Engineer: The target is a ferric uptake regulator family protein from Pedobacter, possibly just one domain of it: MEDQIVNRLRQHGYQLGLRRMIIIQELCRLNRIESAEDFWLILREQHGISWATVYTNLRILVSIGLMEKEAGLKKSCAYRLIHTDHPVIPAYVRT

The starting binder is an antibody Fv: VH: EVQLLESGGGLVQPGGSLRLSCAASGFTFSSYIMGWVRQAPGKGLEWVSSISSSGSRTYYADSVKGRFTISRDNSKNTLYLQMNSLRAEDTAVYYCAKLSFSPDPNDPFYWGQGTLVTVSS VL: DIQMTQSPSSLSASVGDRVTITCRASQYIFIFLNWYQQKPGKAPKLLIYSATSLHSGVPSRFSGSGSGTDFTLTISSLQPEDFATYYCQQNFDVELTFGQGTKVEIK

The two are predicted to dock like this:
């Protein structure tokens, strides 16, 4: 999973700095985060990573189809990694 | 609609204690960082404390650290502030707040109406 | 600790005036800055979030600009209901901080 994320990020022109790699590795360990803000607070305390950095990386991973924001939770900050070879493609594109 | 209703304010002598409560409704309380912000009479806004959505992490302004304790009960949708060793400079209106760190227009910062705490001899 | 410095501390203005209030952060906060309006005896009201985004129901005469460390709130044509105190606030870190406030008074 980590290698897949790293490869996809490079394909989209993103650089893999230390803070981004820490975020990716922790996301791979957790697979799903119940609260993006609670996830940030862990990284802030352990690694000094800012909310801006966490938020930006979550948004990037969603935008390139490697994460999705959880459906069905009103005003929720929960996020989940997309593990399958089932990419985030609009249903009308798939058969 | 988001509602935050503070209670427990009042008059207390220096060195005394008070417990503030905030009843929350209109949102999934257990999903959000909550906090307390205060405003002394005629003064600006001062952050007091924050608590993670699970309650596992707490943060305090230096002015209250060691004297105040933030907590939450997610089963009752209630935020608390235990205030011990109160000083005259703790006199303020205390606001309960649903914090927001996201630029999502559907996740704004919300305030309660406040509860007055007066610390006086 | 991220210090927020507002300028000016107070100003006097007439209805119809353009009002500009500035806020400077002691470190880089990207766009994580809110602007609030507060009237006496009331809780603060959110005007601008994420430095430039207008909160729902806020009149279009309010606008925010800036990113990084330097931010501005502008009222394009001051109305009688706009006489209030305005605060900036960073939400870059969990230890929130506010500017000291800018009181806008009628001339």
């Amino acid at each position: 999973m980590e290698d897949q994320i790293v490869n996809r990020l490079r394909q989209h022109g993103y650089q893999l700095g230390l803070r981004r790699m820490i975020i990716i590795q922790e996301l791979c360990r957790l697979n799903r985060i119940e609260s993006a803000e609670d996830f940030w607070l862990i990284l802030r305390e352990q690694h000094g990573i800012s909310w801006a950095t966490v938020y930006t990386n979550l948004r990037i991973l969603v935008s390139i189809g490697l994460m999705e924001k959880e459906a069905g939770l009103k005003k929720s900050c929960a996020y989940r990694l997309i593990h399958t070879d089932h990419p985030v493609i609009p249903a009308y594109v798939r058969t | 609609e988001v509602q935050l209703l503070e209670s427990g304010g009042g008059l207390v002598q220096p060195g005394g204690s008070l417990r503030l409560s905030c009843a929350a409704s209109g949102f999934t309380f257990s999903s959000y960082i909550m906090g307390w912000v205060r405003q002394a009479p005629g003064k600006g806004l001062e952050w007091v404390s924050s608590i993670s959505s699970s309650g596992s992490r707490t943060y305090y302004a230096d002015s209250v650290k060691g004297r105040f304790t933030i907590s939450r009960d997610n089963s009752k949708n209630t935020l608390y502030l235990q205030m011990n060793s109160l000083r005259a400079e703790d006199t303020a209106v205390y606001y309960c707040a649903k914090l927001s760190f996201s630029p999502d227009p559907n996740d704004p910062f919300y305030w309660g109406q406040g509860t007055l705490v007066t610390v006086s001899s | 600790d991220i210090q927020m410095t507002q300028s000016p501390s107070s100003l006097s203005a007439s209805v119809g005036d353009r009002v500009t209030i500035t806020c400077r952060a002691s470190q880089y906060i990207f766009i994580f800055l809110n602007w609030y309006q507060q009237k006496p005896g009331k809780a603060p009201k959110l005007l601008i979030y994420s430095a430039t985004s207008l909160h729902s129901g806020v009149p279009s005469r309010f606008s925010g600009s800036g990113s990084g460390t330097d931010f501005t709130l502008t009222i394009s044509s001051l109305q009688p209901e706009d006489f209030a105190t305005y605060y900036c606030q960073q939400n870059f870190d969990v230890e929130l901080t506010f500017g000291q406030g800018t009181k806008v008074e009628i001339k």

Where do they meet?

Analyst: On a mostly helical surface, where the antibody's CDR loops cover target W40, L41, W51, A52 and Y55, along with the charged E37, D38, R44 and E45. Numbering is sequential along each chain. Every structure and binding outcome here is computed, not measured.

Engineer: The first round makes three heavy-chain changes: S to R at position 52 and R to K at position 57 in CDR-H2, and S to I at position 102 in CDR-H3. Heavy S52 grazes target D38 and L41, and heavy S102 grazes target W51 and Y55. Heavy R57 lies against target L41, I42 and E45, forming a salt bridge with E45. Is binding preserved, improved, or reduced?

Analyst: Sharply reduced, in the prediction. No reliable bound arrangement emerges, and the three effects cannot be separated. The starting design remains the parent sequence, the best so far, on which each round builds.

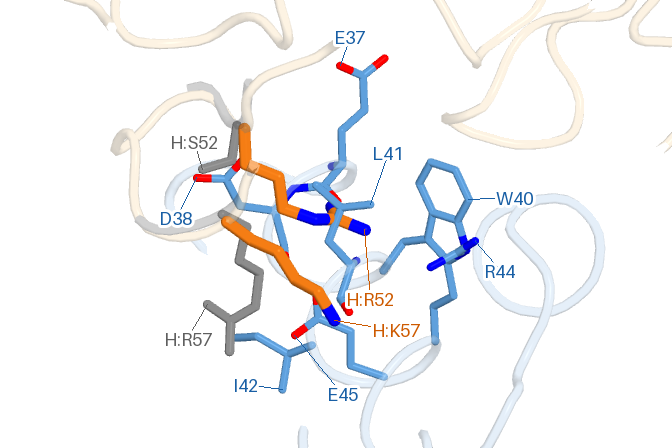
Heavy S to R at position 52 and R to K at position 57 are overlaid on the parent pose, with old side chains gray, new ones orange, and target residues including D38, L41 and E45 blue. In every panel, a dashed line is a polar contact in that particular model; the description keeps to bonds found in a majority of the models.

Engineer: Heavy I33, in CDR-H1, rests against target E37 and L41. What does I to W at position 33 do?

Analyst: It greatly weakens predicted binding. The antibody's placement becomes uncertain, perhaps because tryptophan is too bulky for that space.

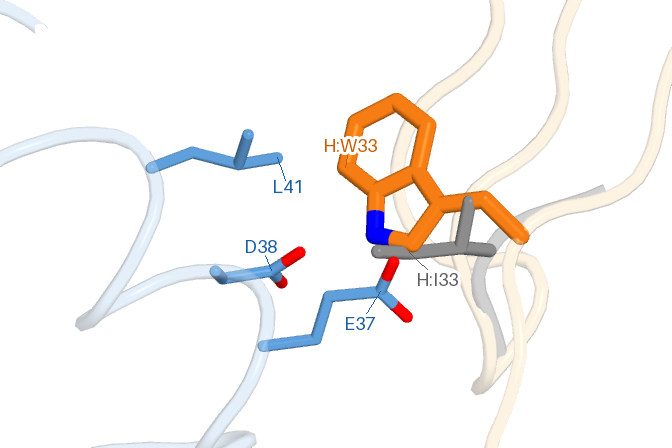
Heavy I to W at position 33 is shown with target E37, D38 and L41.

Engineer: Light D93, in CDR-L3, lies against target R44 and forms a salt bridge with it. Is D to Y at position 93 bad news?

Analyst: Yes, very bad news for predicted binding. There is no dependable structure to inspect, but losing a negative charge beside arginine is a plausible cause.

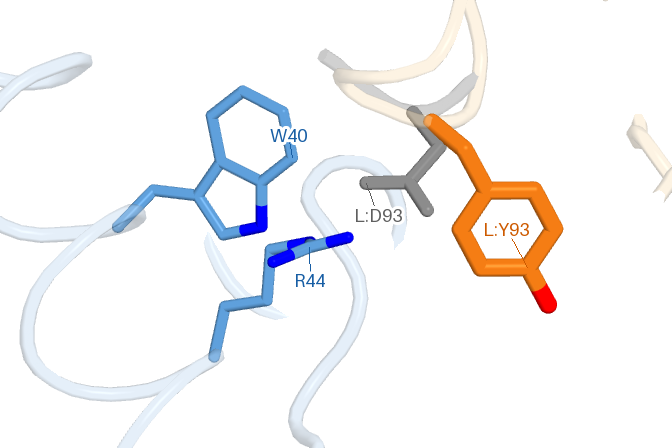
Light D to Y at position 93 is overlaid on the parent pose beside target W40 and R44.

Engineer: Light F32, in CDR-L1, covers target W51 and A52. Weaker or stronger with F to V at position 32?

Analyst: Much weaker, as modelled, with no clear docking position. Valine probably cannot reach across the surface that the ring covers.

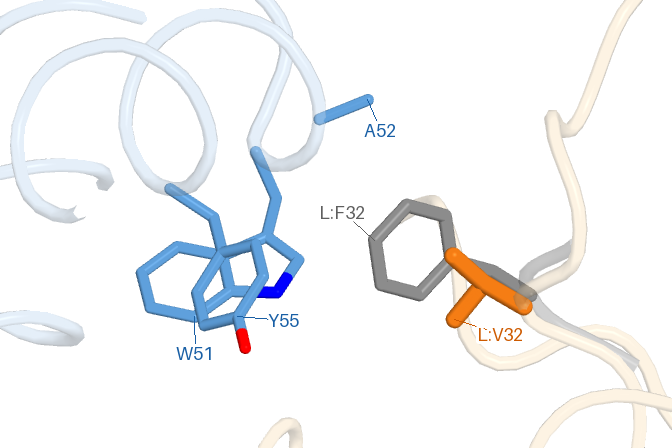
Light F to V at position 32 is overlaid on the parent pose near target W51, A52 and Y55.

Engineer: Heavy F101, in CDR-H3, nestles against target E37, W40 and W51, and its backbone hydrogen-bonds to E37 and W51. Does F to L at position 101 preserve, improve, or reduce binding?

Analyst: It reduces predicted binding. The smaller side chain may fill this spot less well in this parent sequence, but the complex is too uncertain to show that.

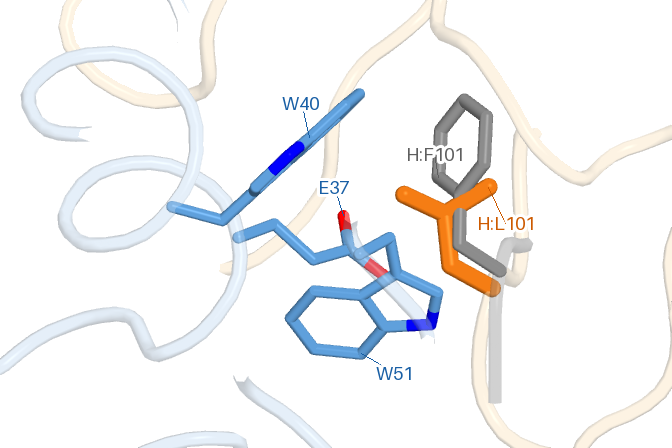
Heavy F to L at position 101 is shown with target E37, W40 and W51.

Engineer: Heavy P103, in the same loop, leans on target Y55. What does P to Y at position 103 do?

Analyst: It weakens computed binding severely, leaving no trustworthy pose. Proline may hold the loop in a shape that the larger, more flexible tyrosine cannot maintain.

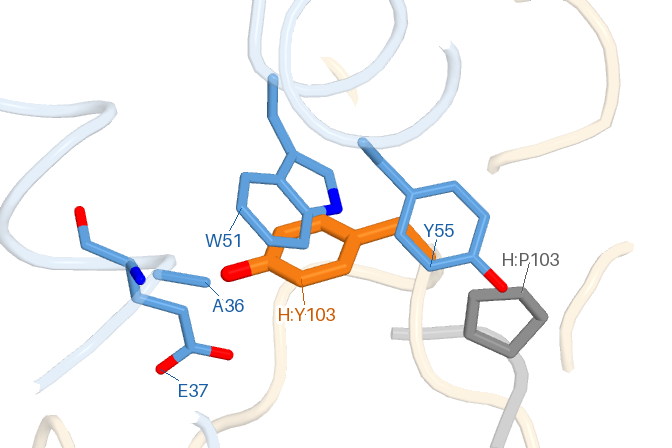
Heavy P to Y at position 103 is overlaid on the parent pose near target E37, W51 and Y55.

Engineer: Light V94, in CDR-L3, sits among target W40, L41 and R44. Is V to F at position 94 bad news?

Analyst: Yes, expected binding falls a long way. The new contacts cannot be assigned, though a ring plausibly crowds a space that suits valine.

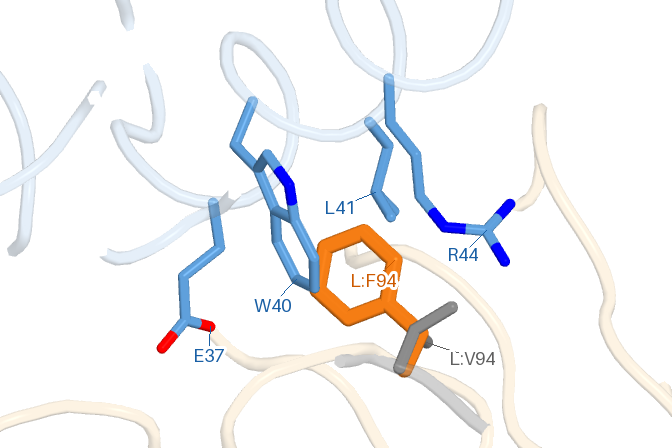
Light V to F at position 94 is overlaid on the parent pose near target W40, L41 and R44.

Engineer: Heavy S53, in CDR-H2, hydrogen-bonds to target D38 through both backbone and side chain. Weaker or stronger with S to G at position 53?

Analyst: Far weaker in the prediction, with no convincing placement. Glycine removes the hydroxyl and may also loosen the loop. The parent sequence is still the starting design.

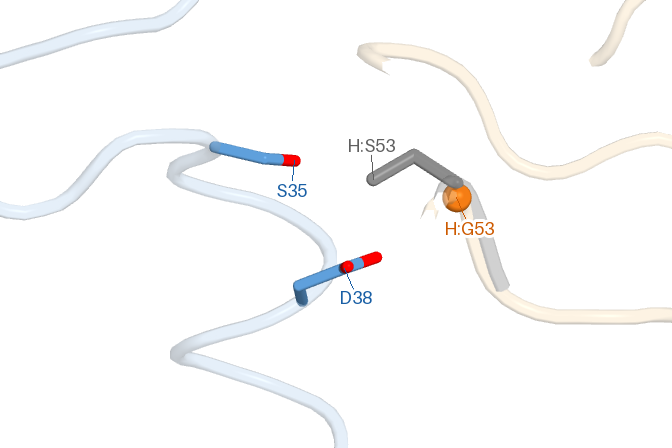
Heavy S to G at position 53 is overlaid on the parent pose beside target S35 and D38.

Engineer: Heavy S31, in CDR-H1, only brushes target S35. Is binding preserved, improved, or reduced following S to G at position 31?

Analyst: Improved, as computed. The glycine makes no consistent contact with the target, so contacts do not explain the gain. This change enters the parent sequence.

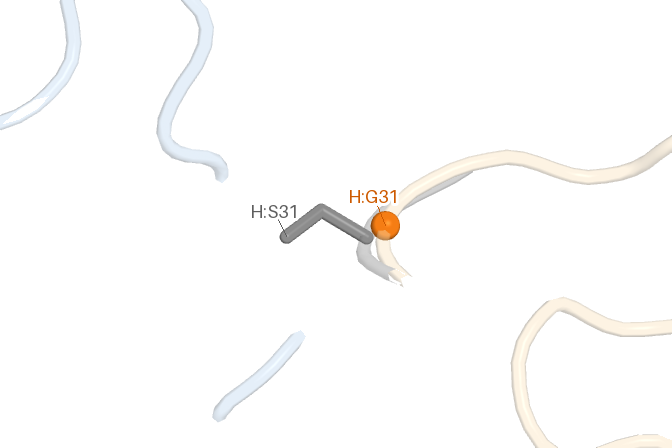
Heavy S to G at position 31 is shown, with no target residue near enough to draw.

Engineer: Light F92, in CDR-L3, lies over target S50 and A52. What does F to N at position 92 do?

Analyst: It greatly strengthens predicted binding. Light N92 hydrogen-bonds to the backbone of target A52, and light F30 gains contact with target T56. Meanwhile, heavy I33 loses its packing against target E37, heavy R57 its packing against target L41, and heavy S53 its backbone bond to target D38. A small polar group seems to suit the exposed backbone better than a ring does. The change is carried forward.

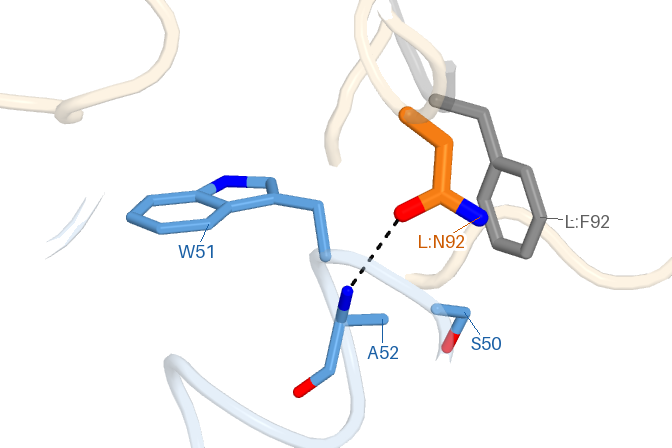
Light F to N at position 92 is shown with target S50, W51 and A52.

Engineer: In this parent sequence, light D93 still forms its salt bridge with target R44. Is D to Y at position 93 bad news here?

Analyst: Yes, modelled binding drops steeply. The tyrosine rests on target S50 instead. Heavy Y59 gains contact with target L41 and R44, and heavy S102 gains a backbone hydrogen bond to target E37, but these apparently cannot replace the charge pair.

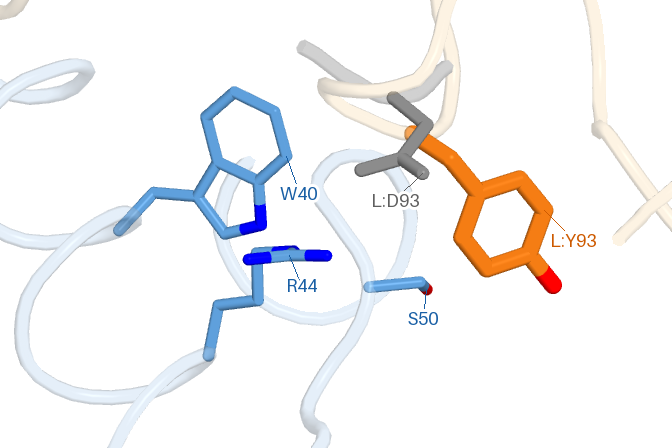
Light D to Y at position 93 is shown with target W40, R44 and S50.

Engineer: Light V94 still touches target W40, L41 and R44. Weaker or stronger with V to I at position 94?

Analyst: Neither; predicted binding is about the same. Isoleucine touches the same residues. Heavy Y59 gains contact with target L41 and heavy S102 a backbone bond to target E37, while heavy D107 brings its like charge near that glutamate. There seems to be room for one more carbon, but the parent sequence keeps valine.

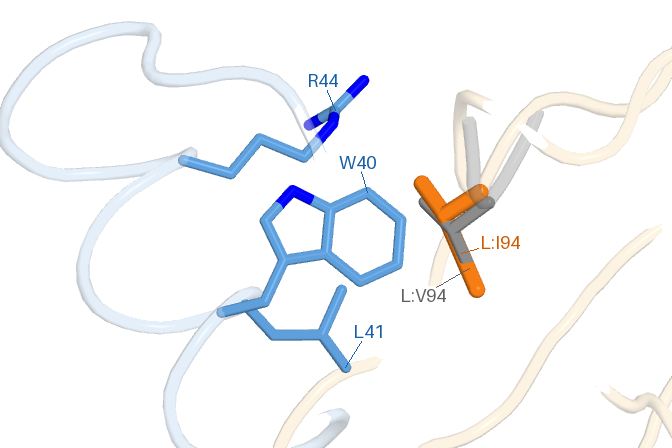
Light V to I at position 94 is shown with target W40, L41 and R44.

Engineer: Light F32 now covers target W51, A52 and Y55. Does F to Y at position 32 preserve, improve, or reduce binding?

Analyst: It reduces computed binding. The ring keeps target W51 and A52 but loses Y55, and light F30 loses its packing against target T56. The added hydroxyl may shift a closely fitted loop, so phenylalanine stays.

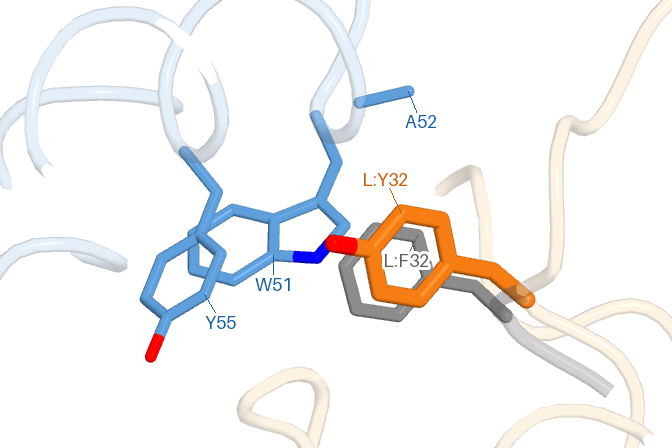
Light F to Y at position 32 is shown with target W51, A52 and Y55.

Engineer: Heavy F101 retains its packing against target E37, W40 and W51 and its backbone bonds. What does F to L at position 101 do in this parent sequence?

Analyst: Nothing notable; predicted binding holds steady. Leucine keeps all those contacts. Its earlier cost is gone, perhaps because the intervening changes stabilize the interface. The parent sequence stays as it is.

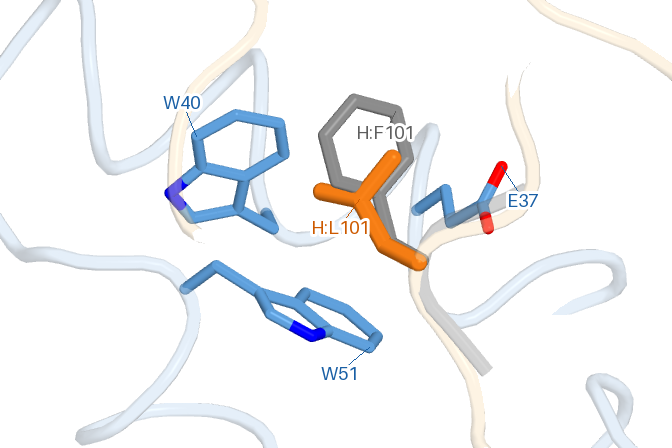
Heavy F to L at position 101 is shown among target E37, W40 and W51.

Engineer: The next round combines heavy Y to W at position 32, heavy Y to N at position 59 and light N to D at position 92. Heavy Y32, in CDR-H1, rests on target K75. Heavy Y59, in CDR-H2, skims target L41 and R44, and light N92 bonds to the backbone of target A52. Is the combination bad news?

Analyst: Yes, very bad news for expected binding. Heavy W32 only grazes target K74, and heavy N59 only grazes target R44. Light D92 keeps the bond to target A52 and adds a backbone-to-backbone bond with target W51. Lost packing or the new charge could be responsible, and none of the three changes is kept.

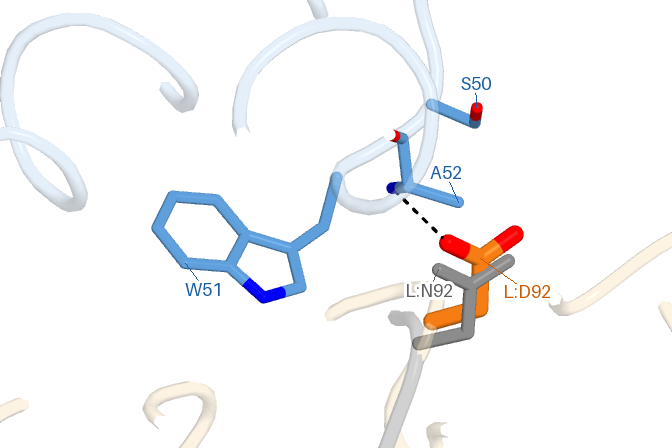
Light N to D at position 92 is shown with target S50, W51 and A52.

Engineer: Now take heavy F to L at position 101, light N to H at position 91 and light V to I at position 94. Heavy F101 contacts target E37, W40 and W51. In CDR-L3, light N91 brushes target W51, and light V94 meets target W40, L41 and R44. Weaker or stronger?

Analyst: Stronger, as predicted. All three positions keep their contacts. Elsewhere, heavy T28, Y32 and Y59 gain packing against target L73, K74 and L41, respectively. The leucine and isoleucine are each neutral alone on this parent sequence, which suggests that the histidine or the combination adjusts the fit, though no variant isolates the histidine. All three are carried forward.

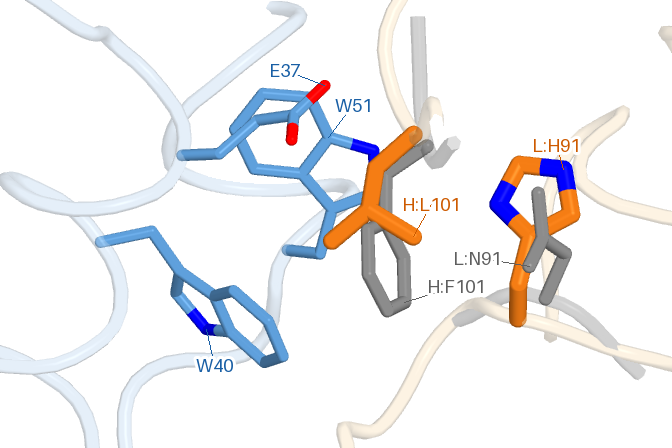
Heavy F to L at position 101 and light N to H at position 91 are shown with target E37, W40 and W51.

Engineer: Consider three heavy-chain changes: I to M at position 33, R to Q at position 57 and S to Y at position 100. Heavy I33 touches target E37 and L41, heavy R57 forms a salt bridge with target E45, and heavy S100, in CDR-H3, hydrogen-bonds to target K74. Is binding preserved, improved, or reduced?

Analyst: Greatly reduced, in the prediction. Heavy M33 keeps only target E37, heavy Q57 scarcely reaches target E45, and heavy Y100 trades the hydrogen bond for packing against target E37 and S76. Heavy T28 also loses target L73, heavy S102 its backbone bond to target E37, and heavy D107 its salt bridge with target K74. The lost polar pairings probably matter, but no single change can be blamed. The parent sequence stands.

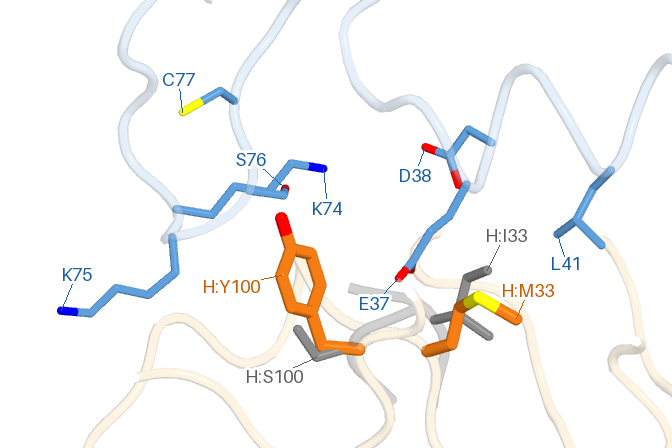
Heavy S to Y at position 100 and I to M at position 33 are shown with target residues including E37, L41, K74 and S76.

Engineer: Which design is best overall?

Analyst: The one with heavy S to G at position 31 and F to L at position 101, plus light N to H at position 91, F to N at position 92 and V to I at position 94. Its predicted binding is far better than the starting design's, and its interface is modelled with confidence.

Its sequence is: VH: EVQLLESGGGLVQPGGSLRLSCAASGFTFSGYIMGWVRQAPGKGLEWVSSISSSGSRTYYADSVKGRFTISRDNSKNTLYLQMNSLRAEDTAVYYCAKLSLSPDPNDPFYWGQGTLVTVSS VL: DIQMTQSPSSLSASVGDRVTITCRASQYIFIFLNWYQQKPGKAPKLLIYSATSLHSGVPSRFSGSGSGTDFTLTISSLQPEDFATYYCQQHNDIELTFGQGTKVEIK

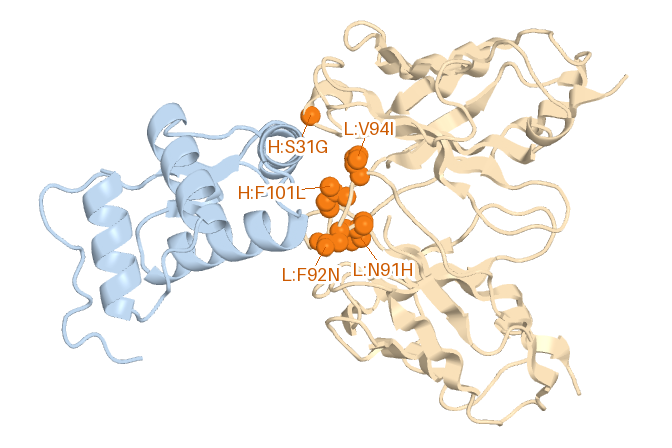
The whole final complex is shown with the target pale blue, the binder pale orange and the side chains that differ from the start as orange spheres.

Engineer: What does this target want from a binder?

Analyst: The predictions favor closely sized hydrophobic side chains over its helices. That means isoleucine at heavy 33 against target L41, leucine or phenylalanine at heavy 101 against target W40 and W51, and valine or isoleucine at light 94 beside target W40 and L41. Tolerance for that leucine depends on the surrounding sequence. Around target Y55, they favor proline at heavy 103 and phenylalanine at light 32.

They also favor matched polar partners. Asparagine at light 92, facing the backbone of target A52, gives the largest predicted gain. Light D93 and E95 pair with target R44, and heavy S53 with target D38. Heavy R57 meets target E45, and heavy S100 and D107 meet target K74, although their individual importance is less certain. Glycine is favored at heavy 31, at the edge of the interface.

The predictions argue against bulky rings at heavy 33, heavy 103 and light 94, against valine or tyrosine at light 32, and against removing the charge at light 93 or the hydroxyl at heavy 53.